A tyrosine on a strand of limonene-1,2-epoxide hydrolase, from an unclassified Novosphingobium, offers a binder both an aromatic ring to lean on and partners for hydrogen bonds. A 65-residue minibinder is modelled against the surface around it.

Target sequence: MSNAELVRTFLERWDHSDIAGAFALMSTDIVYKNTGYPDAVGHEAVRNTLARLIDGTTPMTSVIHAVAENTDGIVMTERTDTLHHPNGAISFPVMGAFDVSNGLISGWRDYFDASIFKAG

Starting binder: MLRLVIEFKDDDKDFPPLSPGSDKNVFVGYFNDAPDEKAEKKAGKRLMKRFKKISKKFDVRLEEV

Here is the predicted structure of the unmutated complex.
Amino acid sequence: MSNAELVRTFLERWDHSDIAGAFALMSTDIVYKNTGYPDAVGHEAVRNTLARLIDGTTPMTSVIHAVAENTDGIVMTERTDTLHHPNGAISFPVMGAFDVSNGLISGWRDYFDASIFKAG
Amino acid sequence: MLRLVIEFKDDDKDFPPLSPGSDKNVFVGYFNDAPDEKAEKKAGKRLMKRFKKISKKFDVRLEEV
């Protein structure tokens, strides 16, 4: 299974609310970097960062438009992510970069314009 | 086959580096799922436009190899 296939599977598990399956593809020392927030290191920190997604309060879905891989095994995804607030859904473009080590995702970096979430 | 190059000018601390552990903030790779050069060009054009919407510091290009 290529690193690109691993990353596609990871994102699909989130889309299908397979939380345990998504965590099973992350290394125990994963670093999750979300634009404008402190890094989340390890499963507990990721779970805390994504608590509302995980408990279903504000689900997130992703449409993957493109996936690319470099010779170092870093994966780039071009996505449209949708945050499903009770008051209305918000869709935005995301570039995600992923590191893979020993068949597990060890780095997850999402780039997006965080200003779309700020009050006007 | 076209090579995808994504650069991000890292003089803005709001975003993480593209390639951690490297002194270059660049991704050089290939689309995983483009069946031909026409599909690569279509995807590249879309990335150029959409990544600029994320940040003006993104630069995306395709290169002949």
């Amino acid at each position: 299974m290529s690193n690109a296939e691993l990353v596609r599977t990871f994102l699909e598990r989130w889309d299908h609310s397979d939380i345990a399956g998504a965590f099973a593809l992350m290394s125990t020392d994963i670093v999750y970097k979300n634009t404008g927030y402190p890094d989340a290191v390890g499963h507990e920190a990721v779970r805390n960062t994504l608590a509302r997604l995980i408990d279903g309060t504000t689900p997130m879905t992703s449409v993957i438009h493109a996936v690319a891989e470099n010779t170092d095994g870093i994966v780039m995804t071009e996505r449209t992510d949708t945050l499903h607030h009770p008051n209305g859904a918000i869709s935005f473009p995301v570039m995600g970069a992923f590191d893979v080590s020993n068949g597990l995702i060890s780095g997850w970096r999402d780039y997006f314009d965080a200003s779309i979430f700020k009050a006007g | 086959m076209l090579r995808l190059v994504i650069e991000f000018k890292d003089d803005d601390k709001d975003f993480p580096p593209l390639s951690p552990g490297s002194d270059k903030n660049v991704f050089v790779g290939y689309f995983n799922d483009a069946p031909d050069e026409k599909a690569e060009k279509k995807a590249g054009k879309r990335l150029m436009k959409r990544f600029k919407k994320i940040s003006k510091k993104f630069d995306v290009r395709l290169e002949e190899v």

Every structure and binding outcome here is a prediction, with no affinity experiment behind it.

That tyrosine, the target's Y111, meets the binder's loop at positions 15–18. The binder's second strand pairs with the target's strand around E69, and its helix covers the target's E78 and M95. Each design makes two swaps in the incumbent, the best binder so far.

## Larger rings

What do L18F and F27Y do? Predicted affinity falls. F18 reaches the target's M76 but loses a backbone hydrogen bond to Y111. Y27 hydrogen-bonds to the target's backbone while giving up packing on A68 and E69. Binder N32 also loses its backbone bond to the target's V67, so the new bonds may not repay the disturbance.

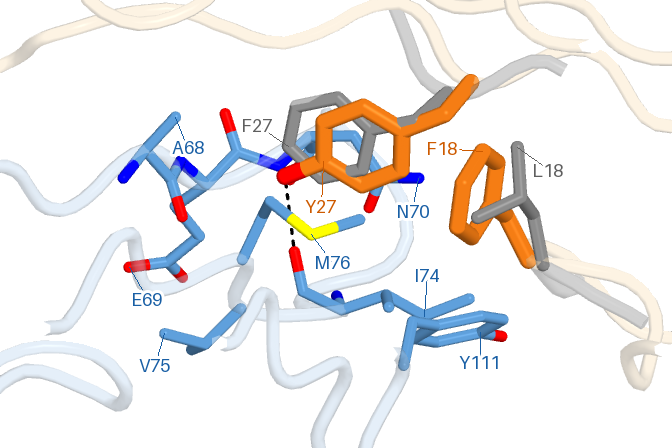
F27Y and L18F near target residues A68–N70, I74, M76 and Y111, with old side chains gray, new ones orange and the target's blue. In every panel, a dashed line is a polar contact in that particular model; only those that persist from model to model count as bonds in the text.

## Aspartate and methionine

How about S19D with F27M? This design is far inferior by the score. Binder F27 spans the target's A68, E69, N70, I74 and M76, whereas methionine holds only the last two. D19 also brings negative charge near the target's D72. Lost coverage and repulsion could both contribute.

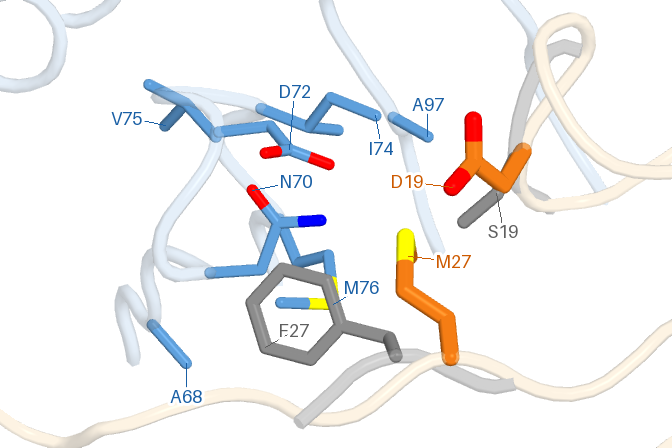
F27M and S19D near target residues N70, D72, I74 and M76.

## Exchanging aromatics

How do F15W and Y30H fare? Predicted affinity falls sharply. The loop's W15 keeps the target's Y111 but loses T35, while H30 preserves the backbone pairing with E69. These modest changes do not explain so large a drop.

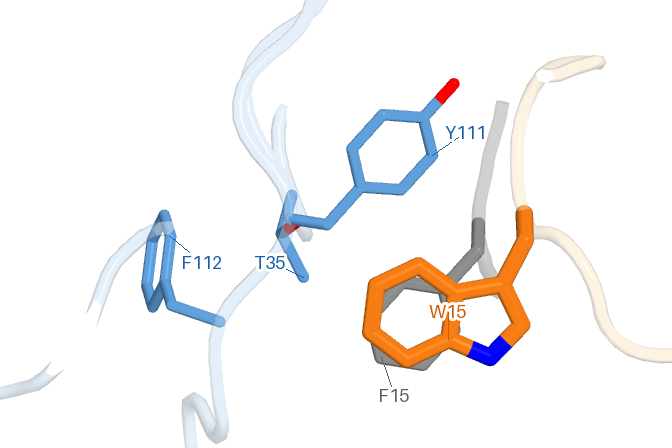
F15W beside target residues T35, Y111 and F112.

## A pair of leucines

What follows from I6L and P16L? The design is inferior by the score. Position 6 moves from the target's M76 to M95. Binder P16 packs against the target's K33, R109 and Y111 and makes a backbone bond to Y111, but leucine only grazes R109. Proline's rigid ring probably helps shape this loop.

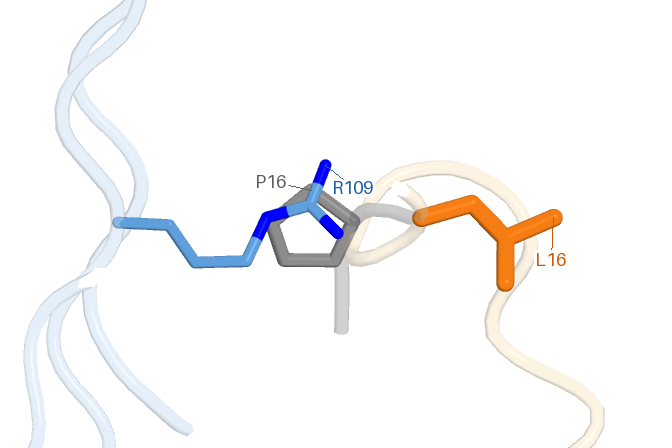
P16L near target R109, with the old binder laid onto the new pose.

## Shorter polar side chains

And D33S with R46N? Predicted affinity falls. Two salt bridges disappear, from binder D33 to the target's R8 and from binder R46 to the target's E78. The helix's R50 also loses hydrogen bonds to the target's R79 and T80. Asparagine seems to lack the reach and charge this spot favors.

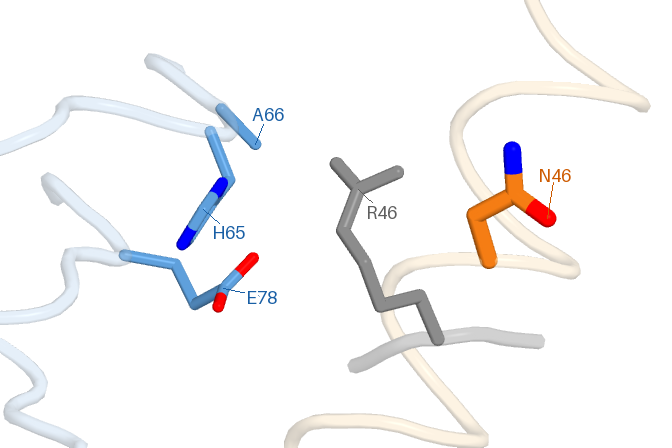
R46N near target residues H65, A66 and E78.

## Tyrosine and asparagine

Where do P16Y and F31N lead? To a design far inferior by the score. Y16 hydrogen-bonds to the target's R109 but abandons Y111. N31 loses phenylalanine's packing on the target's A66, and the neighboring backbone bonds to V67 and E69 vanish. Two parts of the interface seem to loosen together.

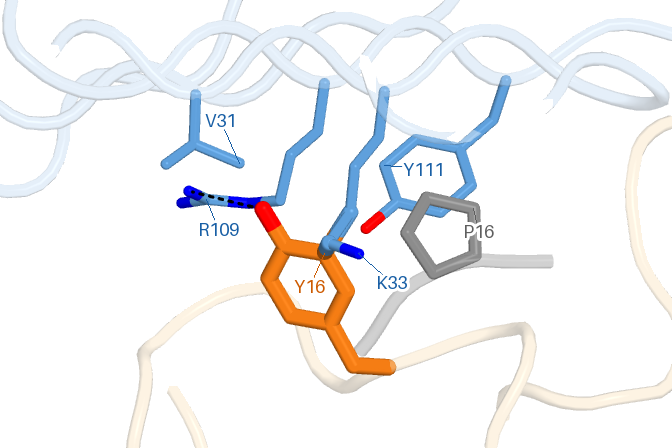
P16Y among target residues K33, R109 and Y111.

## Trimming side chains

What comes of D14S and I54V? Predicted affinity falls. Neither residue at 14 makes steady contact. On the helix, valine keeps the target's Y111 and F112 and adds D113, but loses P93, V94 and M95. Isoleucine's extra carbon may fill this hydrophobic patch better.

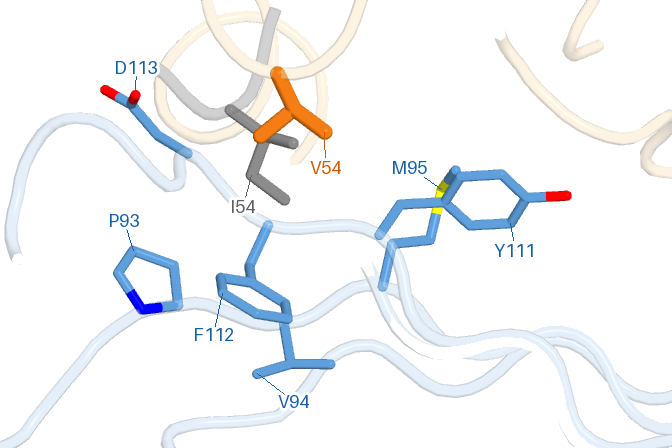
I54V beside target residues P93–M95 and Y111–D113.

## Methionine and leucine

What about L18M and R46L? The pair is inferior by the score. M18 adds the target's M95 but loses its backbone bond to Y111. L46 cannot form a salt bridge with the target's E78, and binder R50 again loses R79 and T80. That repetition suggests R46 helps position its fellow arginine.

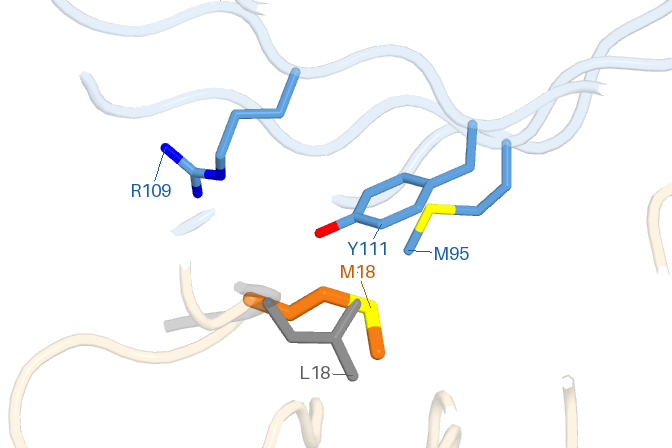
L18M near target residues M95, R109 and Y111.

## Neighbors on a strand

What happens with F27T and V28Y? Predicted affinity falls steeply, and no reliable pose emerges. Threonine is probably too small to replace F27 across the target's A68–N70, I74 and M76. Tyrosine also adds bulk where V28 only brushed the target's N70, but its contacts cannot be trusted.

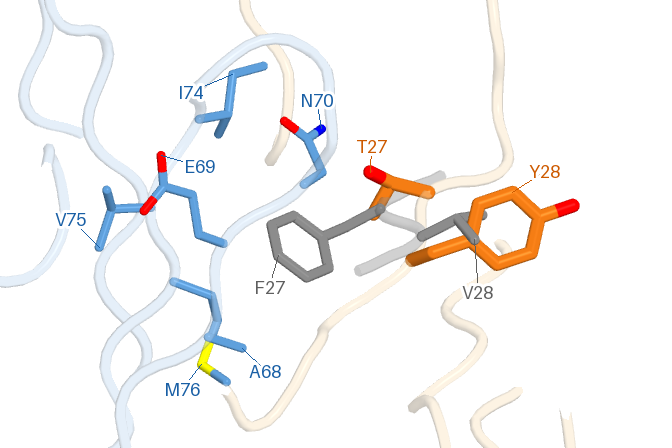
F27T and V28Y, laid onto the earlier design's pose, near target residues A68–N70, I74 and M76.

## Lysine and isoleucine

How do N32K and L47I compare? This design is superior by the score and becomes the incumbent, with both swaps carried forward. K32 keeps the backbone bond to the target's V67 and extends its packing to A68 and E69. I47 adds the target's M95 to its contact with E78, although binder I54 loses P93 and V94. Broader packing may explain the gain, but neither swap is isolated.

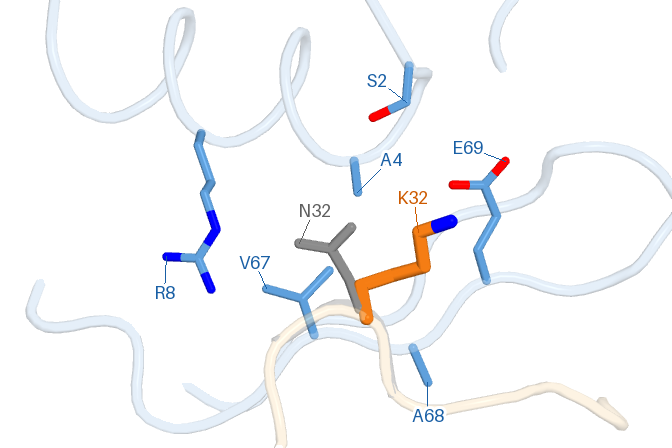
N32K near target residues A4, V67, A68 and E69.

## Polar rings

What do L18H and F31Y bring? Predicted affinity falls a long way, and the binder shifts. H18 lets go of the target's R109 and Y111, and binder P16 loses its packing on K33 and Y111. Y31 keeps the target's A66 and hydrogen-bonds to the H65 backbone, which apparently cannot offset the displaced loop.

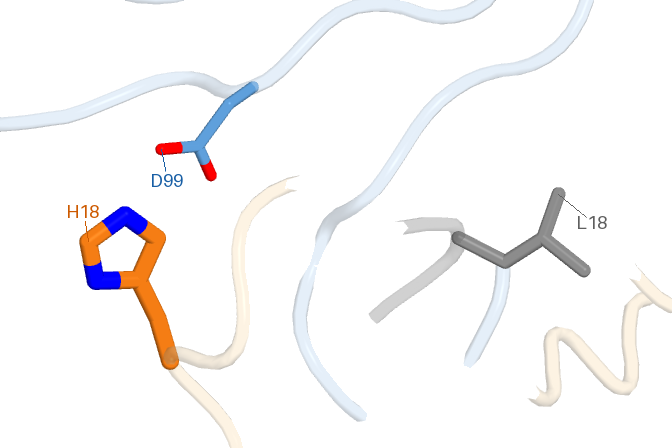
L18H near target D99, with the old binder laid onto the new pose.

## Proline and glycine sites

How does the binder take P17D and G29Y? It is far inferior by the score, with no dependable placement. P17 makes backbone bonds to the target's R109 and Y111, while G29 lies beside E69 and N70. Aspartate may relax the loop, or tyrosine may crowd the paired strands.

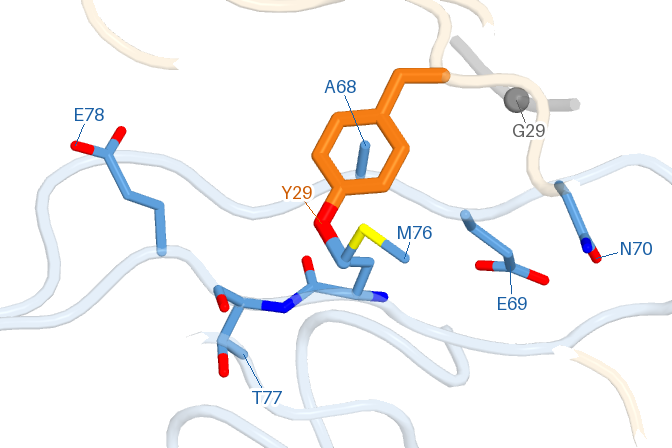
G29Y near target residues A68–N70 and M76–E78.

## Introducing charges

What results from Y30R and I47E? Predicted affinity falls heavily, and the pose is again uncertain. Binder Y30 pairs with the target's E69 through its backbone, so arginine need not add anything. Glutamate at 47 would replace hydrophobic packing on the target's M95 with a charge near E78, a plausible source of repulsion.

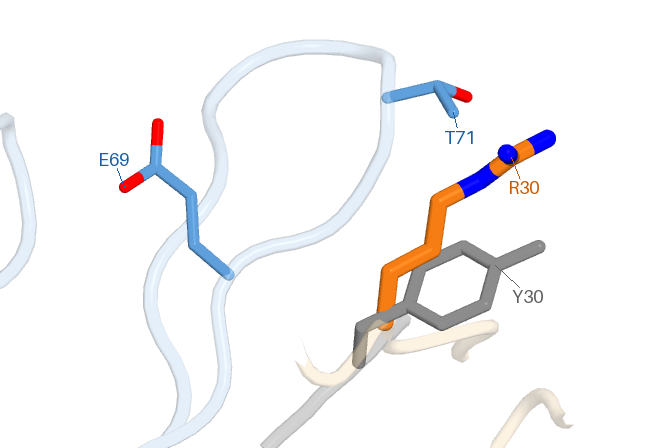
Y30R near target residues E69 and T71.

## Glutamate and tryptophan

And K32E with D33W? Predicted affinity is about level, and the incumbent stays. E32 keeps the backbone bond to the target's V67 but puts like charge near E69. W33 trades the salt bridge to the target's R8 for packing on A4, E5, R8 and V67. Gains and losses may cancel, so neither original charge looks indispensable.

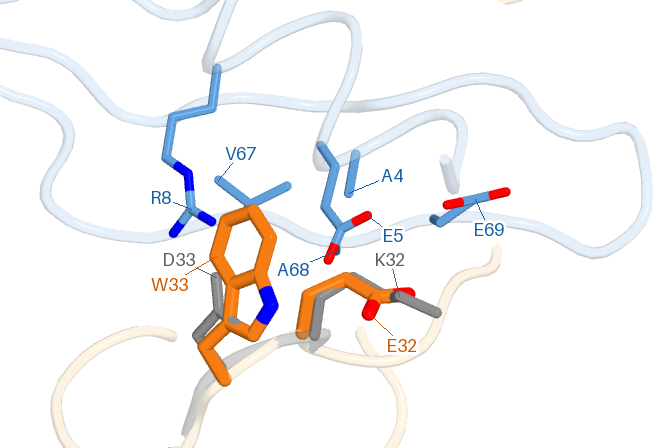
K32E and D33W near target residues A4, E5, R8, V67 and E69.

## Valine and asparagine

What is the effect of I6V and S19N? Predicted affinity rises, and both swaps pass into the new incumbent. V6 retains the target's M76. N19 packs against the target's I74, which serine only skimmed, without aspartate's charge near D72. Binder P20 and F51 regain packing on the target's R109 and M76, respectively, so the benefit may be spread across the interface.

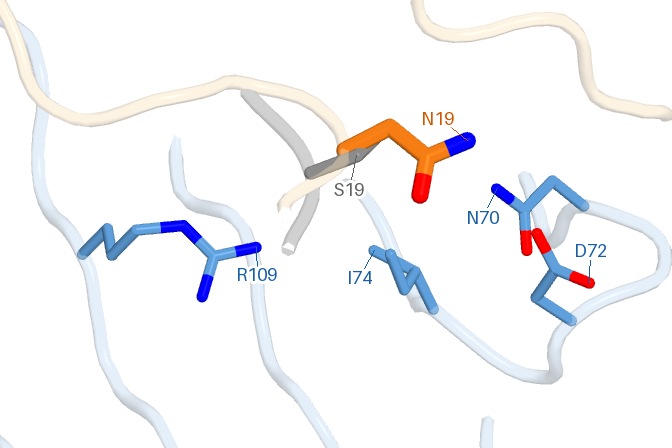
S19N near target residues N70, D72, I74 and R109.

## Aspartate and phenylalanine

How do L18D and Y30F turn out? The design is inferior by the score, and the binder moves. F30 keeps the backbone pairing with the target's E69, but D18 makes no lasting contact, and binder F15 and P16 lose contacts with Y111. A small charged side chain seems a poor substitute for leucine against that ring.

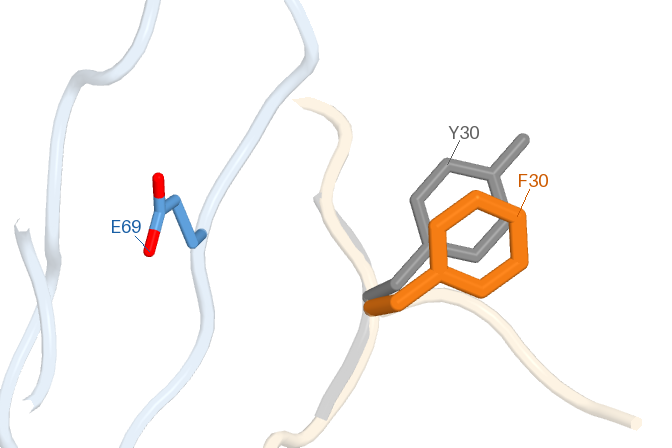
Y30F beside target E69.

## What the target favors

The best design carries I6V, S19N, N32K and L47I. It is far superior to the start by the score, with a confidently modelled interface.

Final binder: MLRLVVEFKDDDKDFPPLNPGSDKNVFVGYFKDAPDEKAEKKAGKRIMKRFKKISKKFDVRLEEV

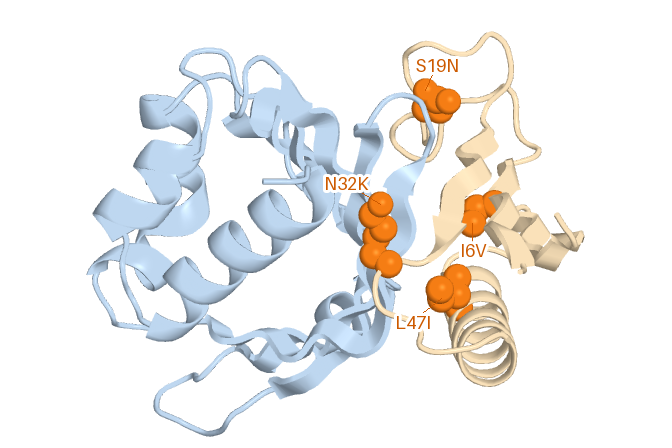
The whole final complex, with the target pale blue, the binder pale orange and side chains that differ from the start as orange spheres.

Because swaps come in pairs, single-position preferences are inferences. Against the target's R109 and Y111, the predictions favor a binder loop with F15, rigid P16 and P17, and leucine at 18, followed by neutral N19 on the target's I74.

Along the target's A66–N70 strand, they favor phenylalanines at binder positions 27 and 31, glycine at 29 and backbone pairing from 30 and 32. Positions 32 and 33 appear more tolerant of side-chain changes. The target's E78 suits long, positive R46 and R50, while its M76, M95 and F112 suit hydrophobic V6, I47, F51 and I54.

The predictions discourage acids near the target's D72 or E78, smaller residues at binder positions 27 and 54, and new hydrogen bonds that come at the expense of established packing.